Edits to an antibody Fv designed against S23 ribosomal protein

Target, S23 ribosomal protein: MDNLLVWKKAHELTLKIYEATKDFPRDELFGLTSQMRRASTSIPCNIVEGKARGSSKEFKRFLLIARGSLEELKYQIMLSKDLNYIDEEKHDVLQEKAKEVGRLLNGLMVSVDKSGK

Starting Fv, with heavy (HC) and light (LC) chains each numbered sequentially: VH: QVQLVQSGAEVKKPGASVKVSCKASGYTFTDHGIHWVRQAPGQGLEWMGTISPVSGRANYAQKFQGRVSMTRDTSTSTVYMELSSLRYEDTAVYYCARRDWGISYGGGSKPTNALDYWGQGTLVTVSS VL: QSVLTQPASVSGSPGQSITISCTGTSSDIGRYNYVSWYQQHPGKAPKLMIYEVSKRPSGVSSRFSGSKSGNTASLTISGLQAEDEADYYCFSKASPNVGVFGGGTKLTVL

Here is the predicted structure of the unmutated complex.
Amino acid sequence: MDNLLVWKKAHELTLKIYEATKDFPRDELFGLTSQMRRASTSIPCNIVEGKARGSSKEFKRFLLIARGSLEELKYQIMLSKDLNYIDEEKHDVLQEKAKEVGRLLNGLMVSVDKSGK
Amino acid sequence: QVQLVQSGAEVKKPGASVKVSCKASGYTFTDHGIHWVRQAPGQGLEWMGTISPVSGRANYAQKFQGRVSMTRDTSTSTVYMELSSLRYEDTAVYYCARRDWGISYGGGSKPTNALDYWGQGTLVTVSS
Amino acid sequence: QSVLTQPASVSGSPGQSITISCTGTSSDIGRYNYVSWYQQHPGKAPKLMIYEVSKRPSGVSSRFSGSKSGNTASLTISGLQAEDEADYYCFSKASPNVGVFGGGTKLTVL
Repeated sequence: MDNLLVWKKAHELTLKIYEATKDFPRDELFGLTSQMRRASTSIPCNIVEGKARGSSKEFKRFLLIARGSLEELKYQIMLSKDLNYIDEEKHDVLQEKAKEVGRLLNGLMVSVDKSGK
Repeated sequence: QVQLVQSGAEVKKPGASVKVSCKASGYTFTDHGIHWVRQAPGQGLEWMGTISPVSGRANYAQKFQGRVSMTRDTSTSTVYMELSSLRYEDTAVYYCARRDWGISYGGGSKPTNALDYWGQGTLVTVSS
Repeated sequence: QSVLTQPASVSGSPGQSITISCTGTSSDIGRYNYVSWYQQHPGKAPKLMIYEVSKRPSGVSSRFSGSKSGNTASLTISGLQAEDEADYYCFSKASPNVGVFGGGTKLTVL
């Protein structure tokens, strides 16, 4: 698990989301705050679960779920900026981290397809 | 290990422009915004603006709108601040400072919205 | 550009506690919990002493503490020492993408 770059970057993104959502209004505690933290944690969790399943078909299925959560998170990062919950600098850093995870997820899925495991 | 190294002191005439550089090292450049702060002799700190290292978009204090331009070069991890139409009152030490934000793999959490590392300062003197 | 209001100077004797105030508005200090405090000795760059209103970076003495009530933030230095003689600045957001410093406070240790 520590050998997967995508997992390390997804974990880092998750930590940044937890820090960023500390700024959110208390009214969002069970709204956007909870939703962003759930979406961000889903990414590394699905990578771990998919790898543990032991087949390439199952691994790819969980990587697709992780990518879905990543796209949900990208929207929530944009929404957070538009609601002024995060500033432009935080928004840009989070989006770049999310794009990096997306590139790594896509690369891993291609590698998994080739292995046919 | 984090360092912000600024370009050297400058002497300029009124009406000229000055461009100060700030080279960052010891961290992932795109993880942290850079803020510019100046201090005229015997005066307090004055916030000038900030630049996103990712987008290159800047936000300026109203006082400097139209005279300041902040840019960055991600390939050299360097931020630039250019102040034009210089006046005698622009004589100051100009600092770049890093906004502390983020948690790295294997590290603990860090504070946000604080300026944790500062450059050494660049004295700009405007005189005829 | 707005300036957060600090007293121009404060003084104290070694061993005393002193407090430096930083007063803003409901749009800056009152809205955000990101007040930070900076110490500056003559000829040196500022040094971060307090962040997020009341937290200390690693390596900053526990003699430094911060608090906030309404639109006013406070820096308290207990057990005052000669090396605490410096200028002190508060900093906050003025809006999502804009920062503002206080006018600064010169601390003299008598």

All structures and effects on binding were computed rather than measured.

In summary, HC D31A/G102Q with LC K93Y was predicted to be a neutral change. HC D31 gave up its salt bridge to target K97, and LC K93 its bridge to target D87. Removing an acid near target E12 and adding HC W101 contacts with target K16 and A20 may have compensated, while HC Q102 only grazed the surface. The starting design remained the parent sequence, the running best from which each variant was made and against which it was judged.

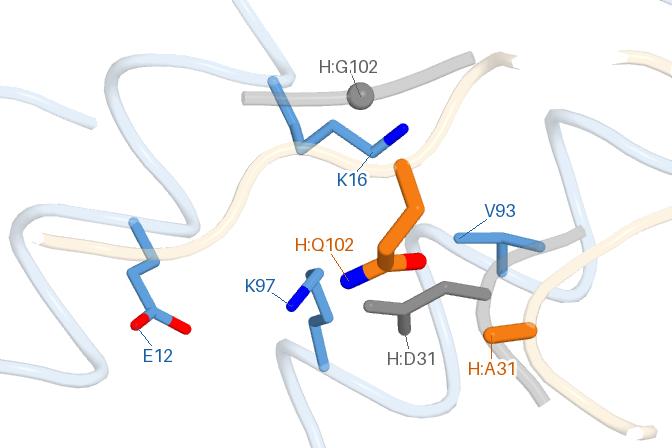
HC D31A/G102Q near target E12, K16, V93 and K97, with old side chains in gray, new ones in orange and target residues in blue. Only one of the repeated predictions is pictured each time, with dashes for its possible hydrogen bonds; the text counts only contacts that most of the models share.

When HC S55R/R57T/R99I was introduced, the predicted verdict for binding was severe impairment. In the parent sequence, HC S55 hydrogen-bonded to target D92, HC R57 paired with target E88, and HC R99 with target D87 and E89. Removing two arginines from this acidic patch may have been costly, but the variant could not be placed reliably and was discarded.

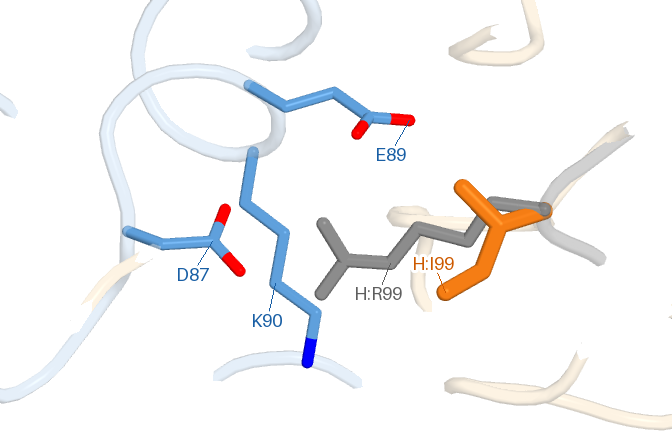
HC R99I laid onto the earlier design's pose, with target D87, E89 and K90.

At first pass, HC G33A/I103V/N113S seemed to hurt modelled binding badly. The HC G33 backbone had hydrogen-bonded to target E89, HC I103 had rested against target L15 and E19, and HC N113 had made only marginal contact. No dependable pose emerged to show which edit mattered.

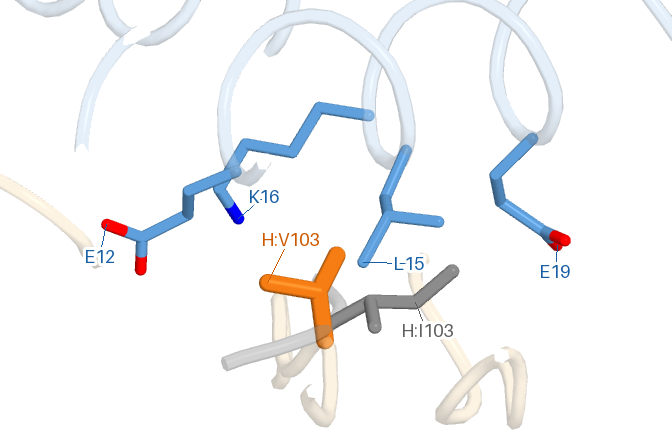
HC I103V beside target E12, L15, K16 and E19.

HC R99G was expected to leave binding about as it was. Glycine lost the salt bridges to target D87 and E89, but also removed a positive charge near target K90. Because the Fv adopted a different pose, this did not show that the arginine was dispensable in the original one. The edit was not kept.

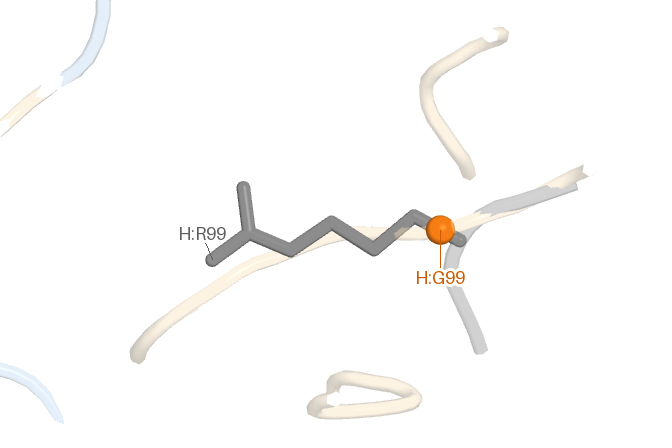
HC R99G with the old binder laid onto the new pose and no target residue close enough to draw.

The prediction for HC S55Y amounted to an improvement. Serine had hydrogen-bonded to target D92, whereas tyrosine lay against that residue and hydrogen-bonded to target E96 and K99. Its ring probably covered more of the helix while carrying the hydroxyl to partners beyond the reach of serine. HC W101 also gained contact with target E19. This variant became the parent sequence.

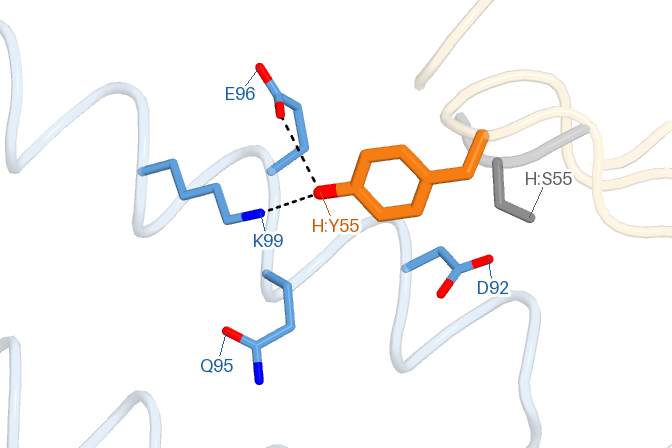
HC S55Y with target D92, Q95, E96 and K99.

With HC R57T introduced alone, the computed verdict was essentially no change in binding. Arginine had formed salt bridges to target E88 and D92 but sat near the like charge of target K81. Threonine still touched target E88 and hydrogen-bonded to D92, suggesting that a neutral polar residue could serve here. The parent sequence was retained.

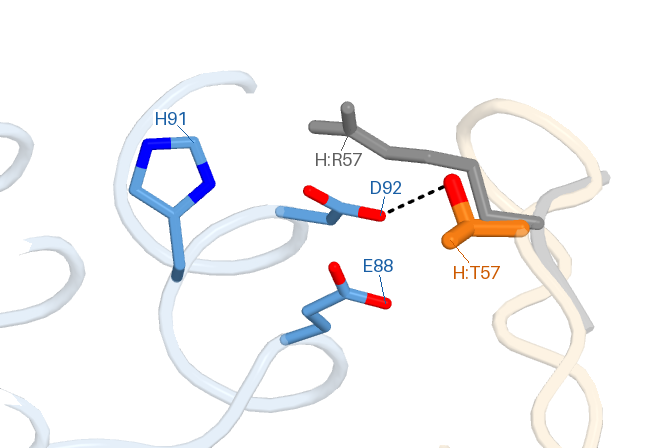
HC R57T beside target E88, H91 and D92.

HC R57N/N113A with LC E52L appeared to hurt predicted binding greatly. The edits removed side chains that had linked HC R57 to target E88 and D92, HC N113 to target K90, and LC E52 to target K22. These polar losses may have added up, although the modelled complex was too uncertain to confirm it.

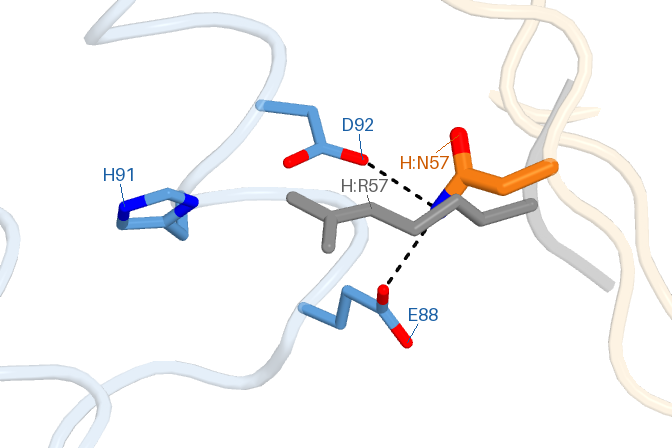
HC R57N near target E88, H91 and D92.

HC G33A/Y55R/N113E was expected to weaken binding sharply. HC A33 kept the backbone hydrogen bond to target E89. HC R55 traded the tyrosine's hydrogen bonds for a salt bridge to target D92, close to the positive target K99. Similarly, HC E113 turned a hydrogen bond with target K90 into a salt bridge but lay near the negative target D87. Repulsion may have offset both new pairs, and the hydrogen bond from HC H35 to target E89 also disappeared.

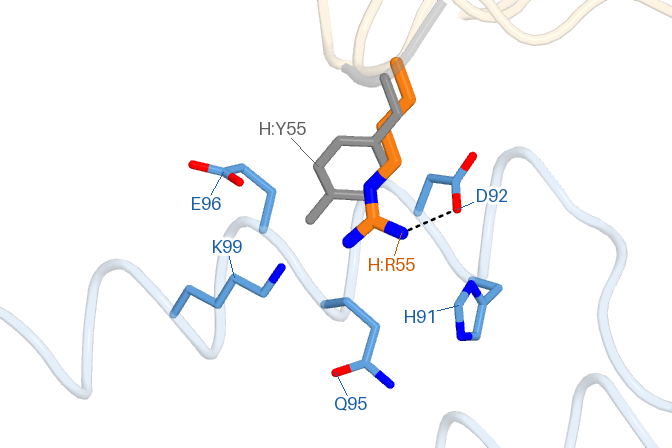
HC Y55R with target H91, D92, Q95, E96 and K99.

Overall, HC T30I/G33Q with LC E52D was a large predicted setback. HC position 30 remained peripheral, and the shorter LC D52 lost the salt bridge to target K22. HC Q33 kept its backbone bond and pressed against target E89, which again lost its bond to HC H35. A side chain at HC position 33 may have crowded that site, although no variant tested this alone.

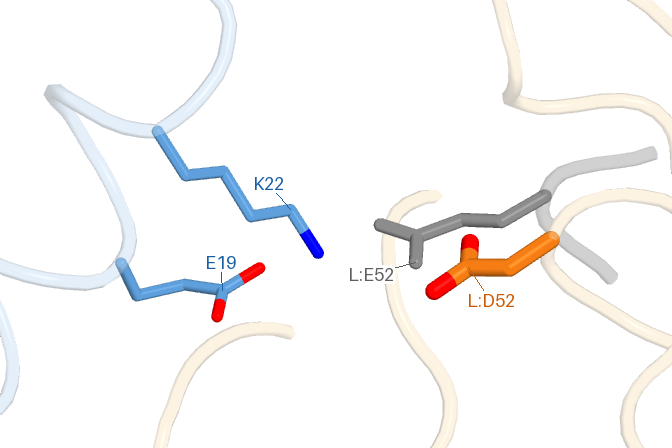
LC E52D near target E19 and K22.

When HC N59R was introduced, the verdict was little change in predicted binding. A salt bridge to target E88 replaced a hydrogen bond, while HC W101 lost contact with target E19. Since HC R57 already paired with target E88 in the parent sequence, another arginine may have had little to add. It was not carried forward.

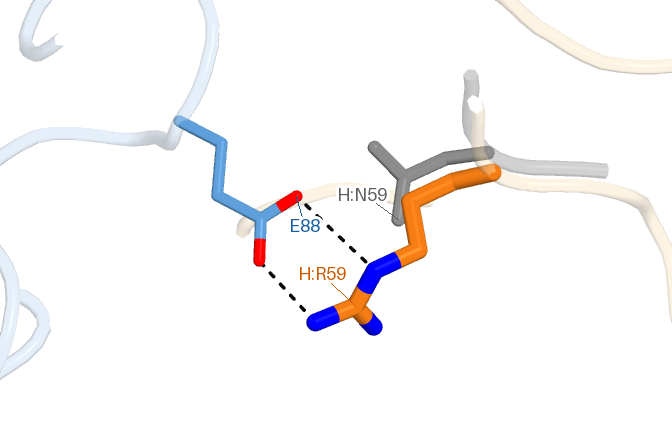
HC N59R beside target E88.

On a quick reading, HC V54L with LC Y34W/P96G seemed to hurt modelled binding severely. Leucine touched target D92, V93 and E96 just as valine had. However, LC W34 lost the tyrosine's hydrogen bond and packing with target D23, and LC G96 no longer reached target N84. Bonds from HC H35 and N59 to target E89 and E88, respectively, also vanished, suggesting a disturbance across both chains.

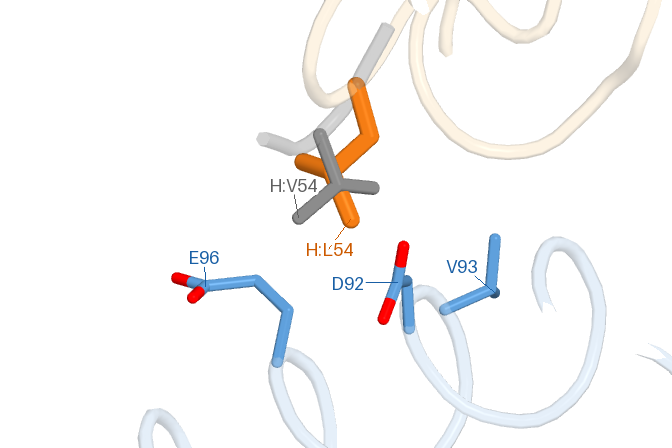
HC V54L with target D92, V93 and E96.

HC Y55S with LC E52D/N97T was expected to weaken binding substantially. It removed the tyrosine that reached target E96 and K99, shortened the partner of target K22, and replaced the asparagine bonded to the backbone of target E88. Undoing the earlier gain probably contributed, but without a trustworthy pose the share of the LC edits was unclear.

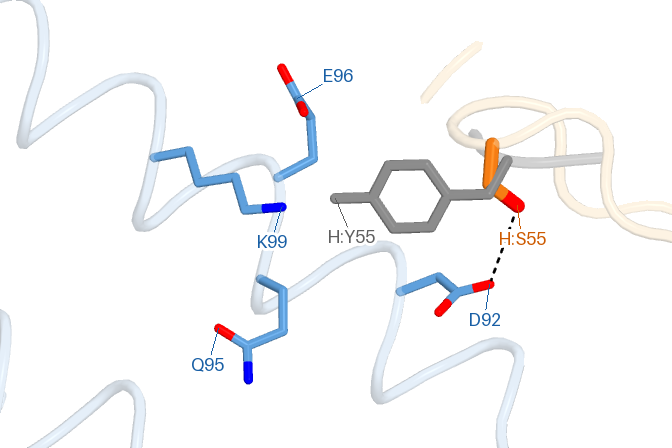
HC Y55S near target D92, Q95, E96 and K99.

Taken together, HC V54I/R57H/S104Y was a predicted improvement. HC H57 replaced the arginine's salt bridges with hydrogen bonds and close packing at target E88 and D92, and the like-charge contact with target K81 was gone. A compact polar ring may have suited this mixed-charge surface. HC I54 kept contact with target D92 and E96 but not V93, and neither residue at HC position 104 engaged the target steadily. Elsewhere, HC W101 gained a hydrogen bond to target E19. No single edit could be credited, and all three entered the parent sequence.

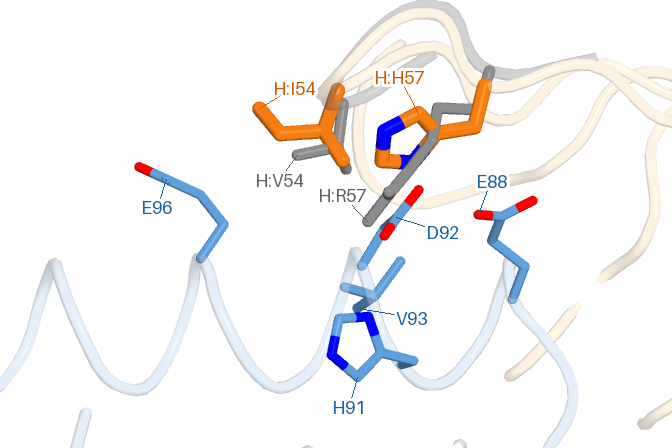
HC V54I/R57H with target E88, H91, D92, V93 and E96.

Once HC W101K was introduced, the computed verdict for binding was major impairment. Tryptophan had lain against target K16, E19 and A20 on one helix and K90, V93 and L94 on another. Lysine presumably could not cover that broad surface, and it would bring positive charge close to target lysines. The variant had no convincing bound arrangement.

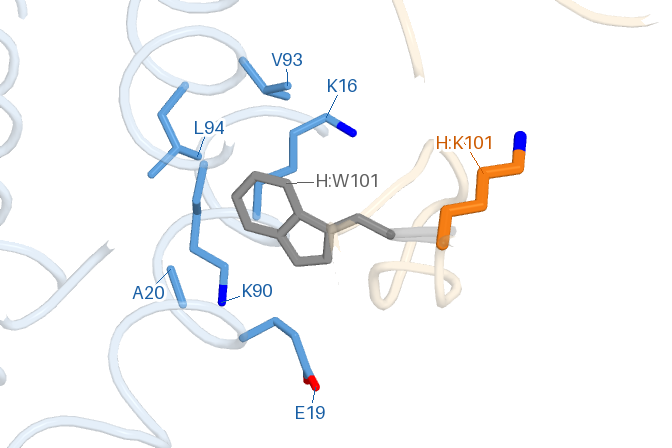
HC W101K among target K16, E19, A20, K90, V93 and L94.

HC Y55L/W101F with LC Y34R appeared to hurt predicted binding heavily. HC L55 still touched target D92 but could not hydrogen-bond to E96 or K99. HC F101 preserved the tryptophan's packing partners and backbone bond but lost the hydrogen bond to target E19, and LC R34 lost contact with target D23. Packing alone thus seemed insufficient, though the edits were not tested separately.

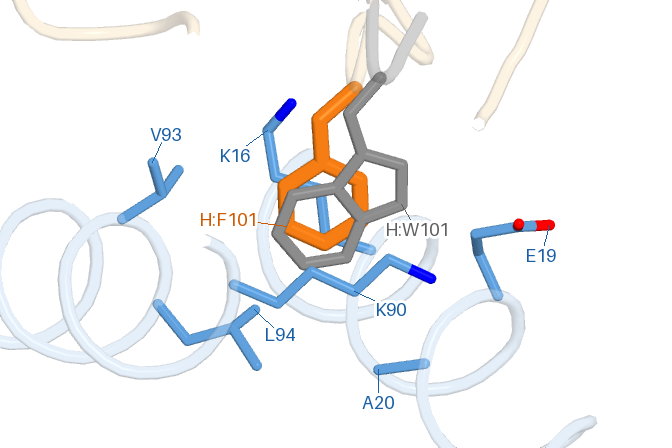
HC W101F with target K16, E19, A20, K90, V93 and L94.

HC G33Y/R99E with LC Y34F was expected to weaken binding drastically. The edits added bulk where HC G33 had just brushed target E89, reversed the charge facing target D87 and E89, and removed the hydroxyl that likely bonded to target D23. Each was a plausible liability, but the variant's position was too uncertain to distinguish among them.

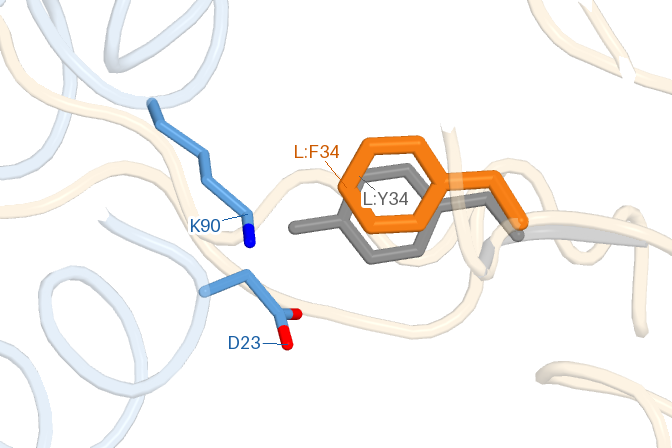
LC Y34F laid onto the earlier design's pose, with target D23 and K90.

In short, HC H35V was a large setback for predicted binding. Histidine had hydrogen-bonded to target E89, whereas the shorter, nonpolar valine made no lasting contact. HC W101 also lost its bond to target E19, and packing shifted at HC I54 and Y105. This single edit suggested that the histidine helped seat the wider interface. The parent sequence stayed unchanged.

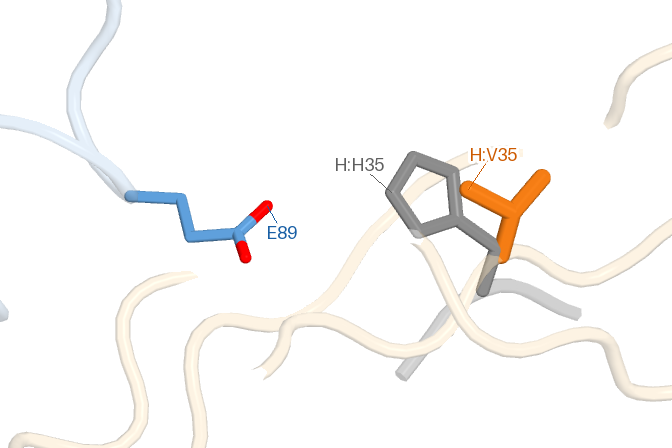
HC H35V near target E89.

The best design carried HC V54I/S55Y/R57H/S104Y and an unedited LC. It was predicted to bind far better than the starting Fv, with a confidently modelled interface.

Final sequence: VH: QVQLVQSGAEVKKPGASVKVSCKASGYTFTDHGIHWVRQAPGQGLEWMGTISPIYGHANYAQKFQGRVSMTRDTSTSTVYMELSSLRYEDTAVYYCARRDWGIYYGGGSKPTNALDYWGQGTLVTVSS VL: QSVLTQPASVSGSPGQSITISCTGTSSDIGRYNYVSWYQQHPGKAPKLMIYEVSKRPSGVSSRFSGSKSGNTASLTISGLQAEDEADYYCFSKASPNVGVFGGGTKLTVL

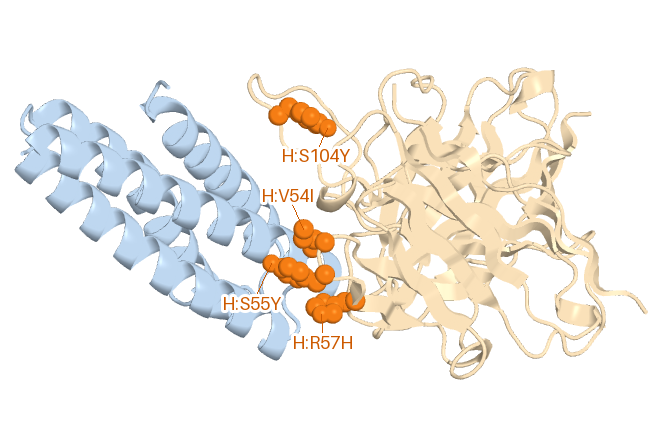
The final complex, with the target in pale blue, the binder in pale orange and side chains that differ from the start as orange spheres.

The predictions favored side chains that combined packing with hydrogen bonding along the target's charged helices. Single edits gave the clearest support to tyrosine at HC 55 for target D92, E96 and K99, histidine at HC 35 for target E89, and tryptophan at HC 101 spanning two helices. HC 57 accepted a polar partner for target E88 and D92 without needing a salt bridge, and the best design had a branched aliphatic residue at HC 54. Combined edits gave weaker support for keeping glycine at HC 33, asparagine at HC 113 for target K90, tyrosine at LC 34 for target D23, and glutamate at LC 52 for target K22.

The predictions disfavored lysine at HC 101 and valine at HC 35. In combination with other edits, they also disfavored added bulk at HC 33, an acid at HC 99, and removal of hydrogen-bonding groups from the interface aromatics. Variants with new salt bridges brought no predicted gain, so a well-fitted polar ring appeared a better choice for this target than added charge.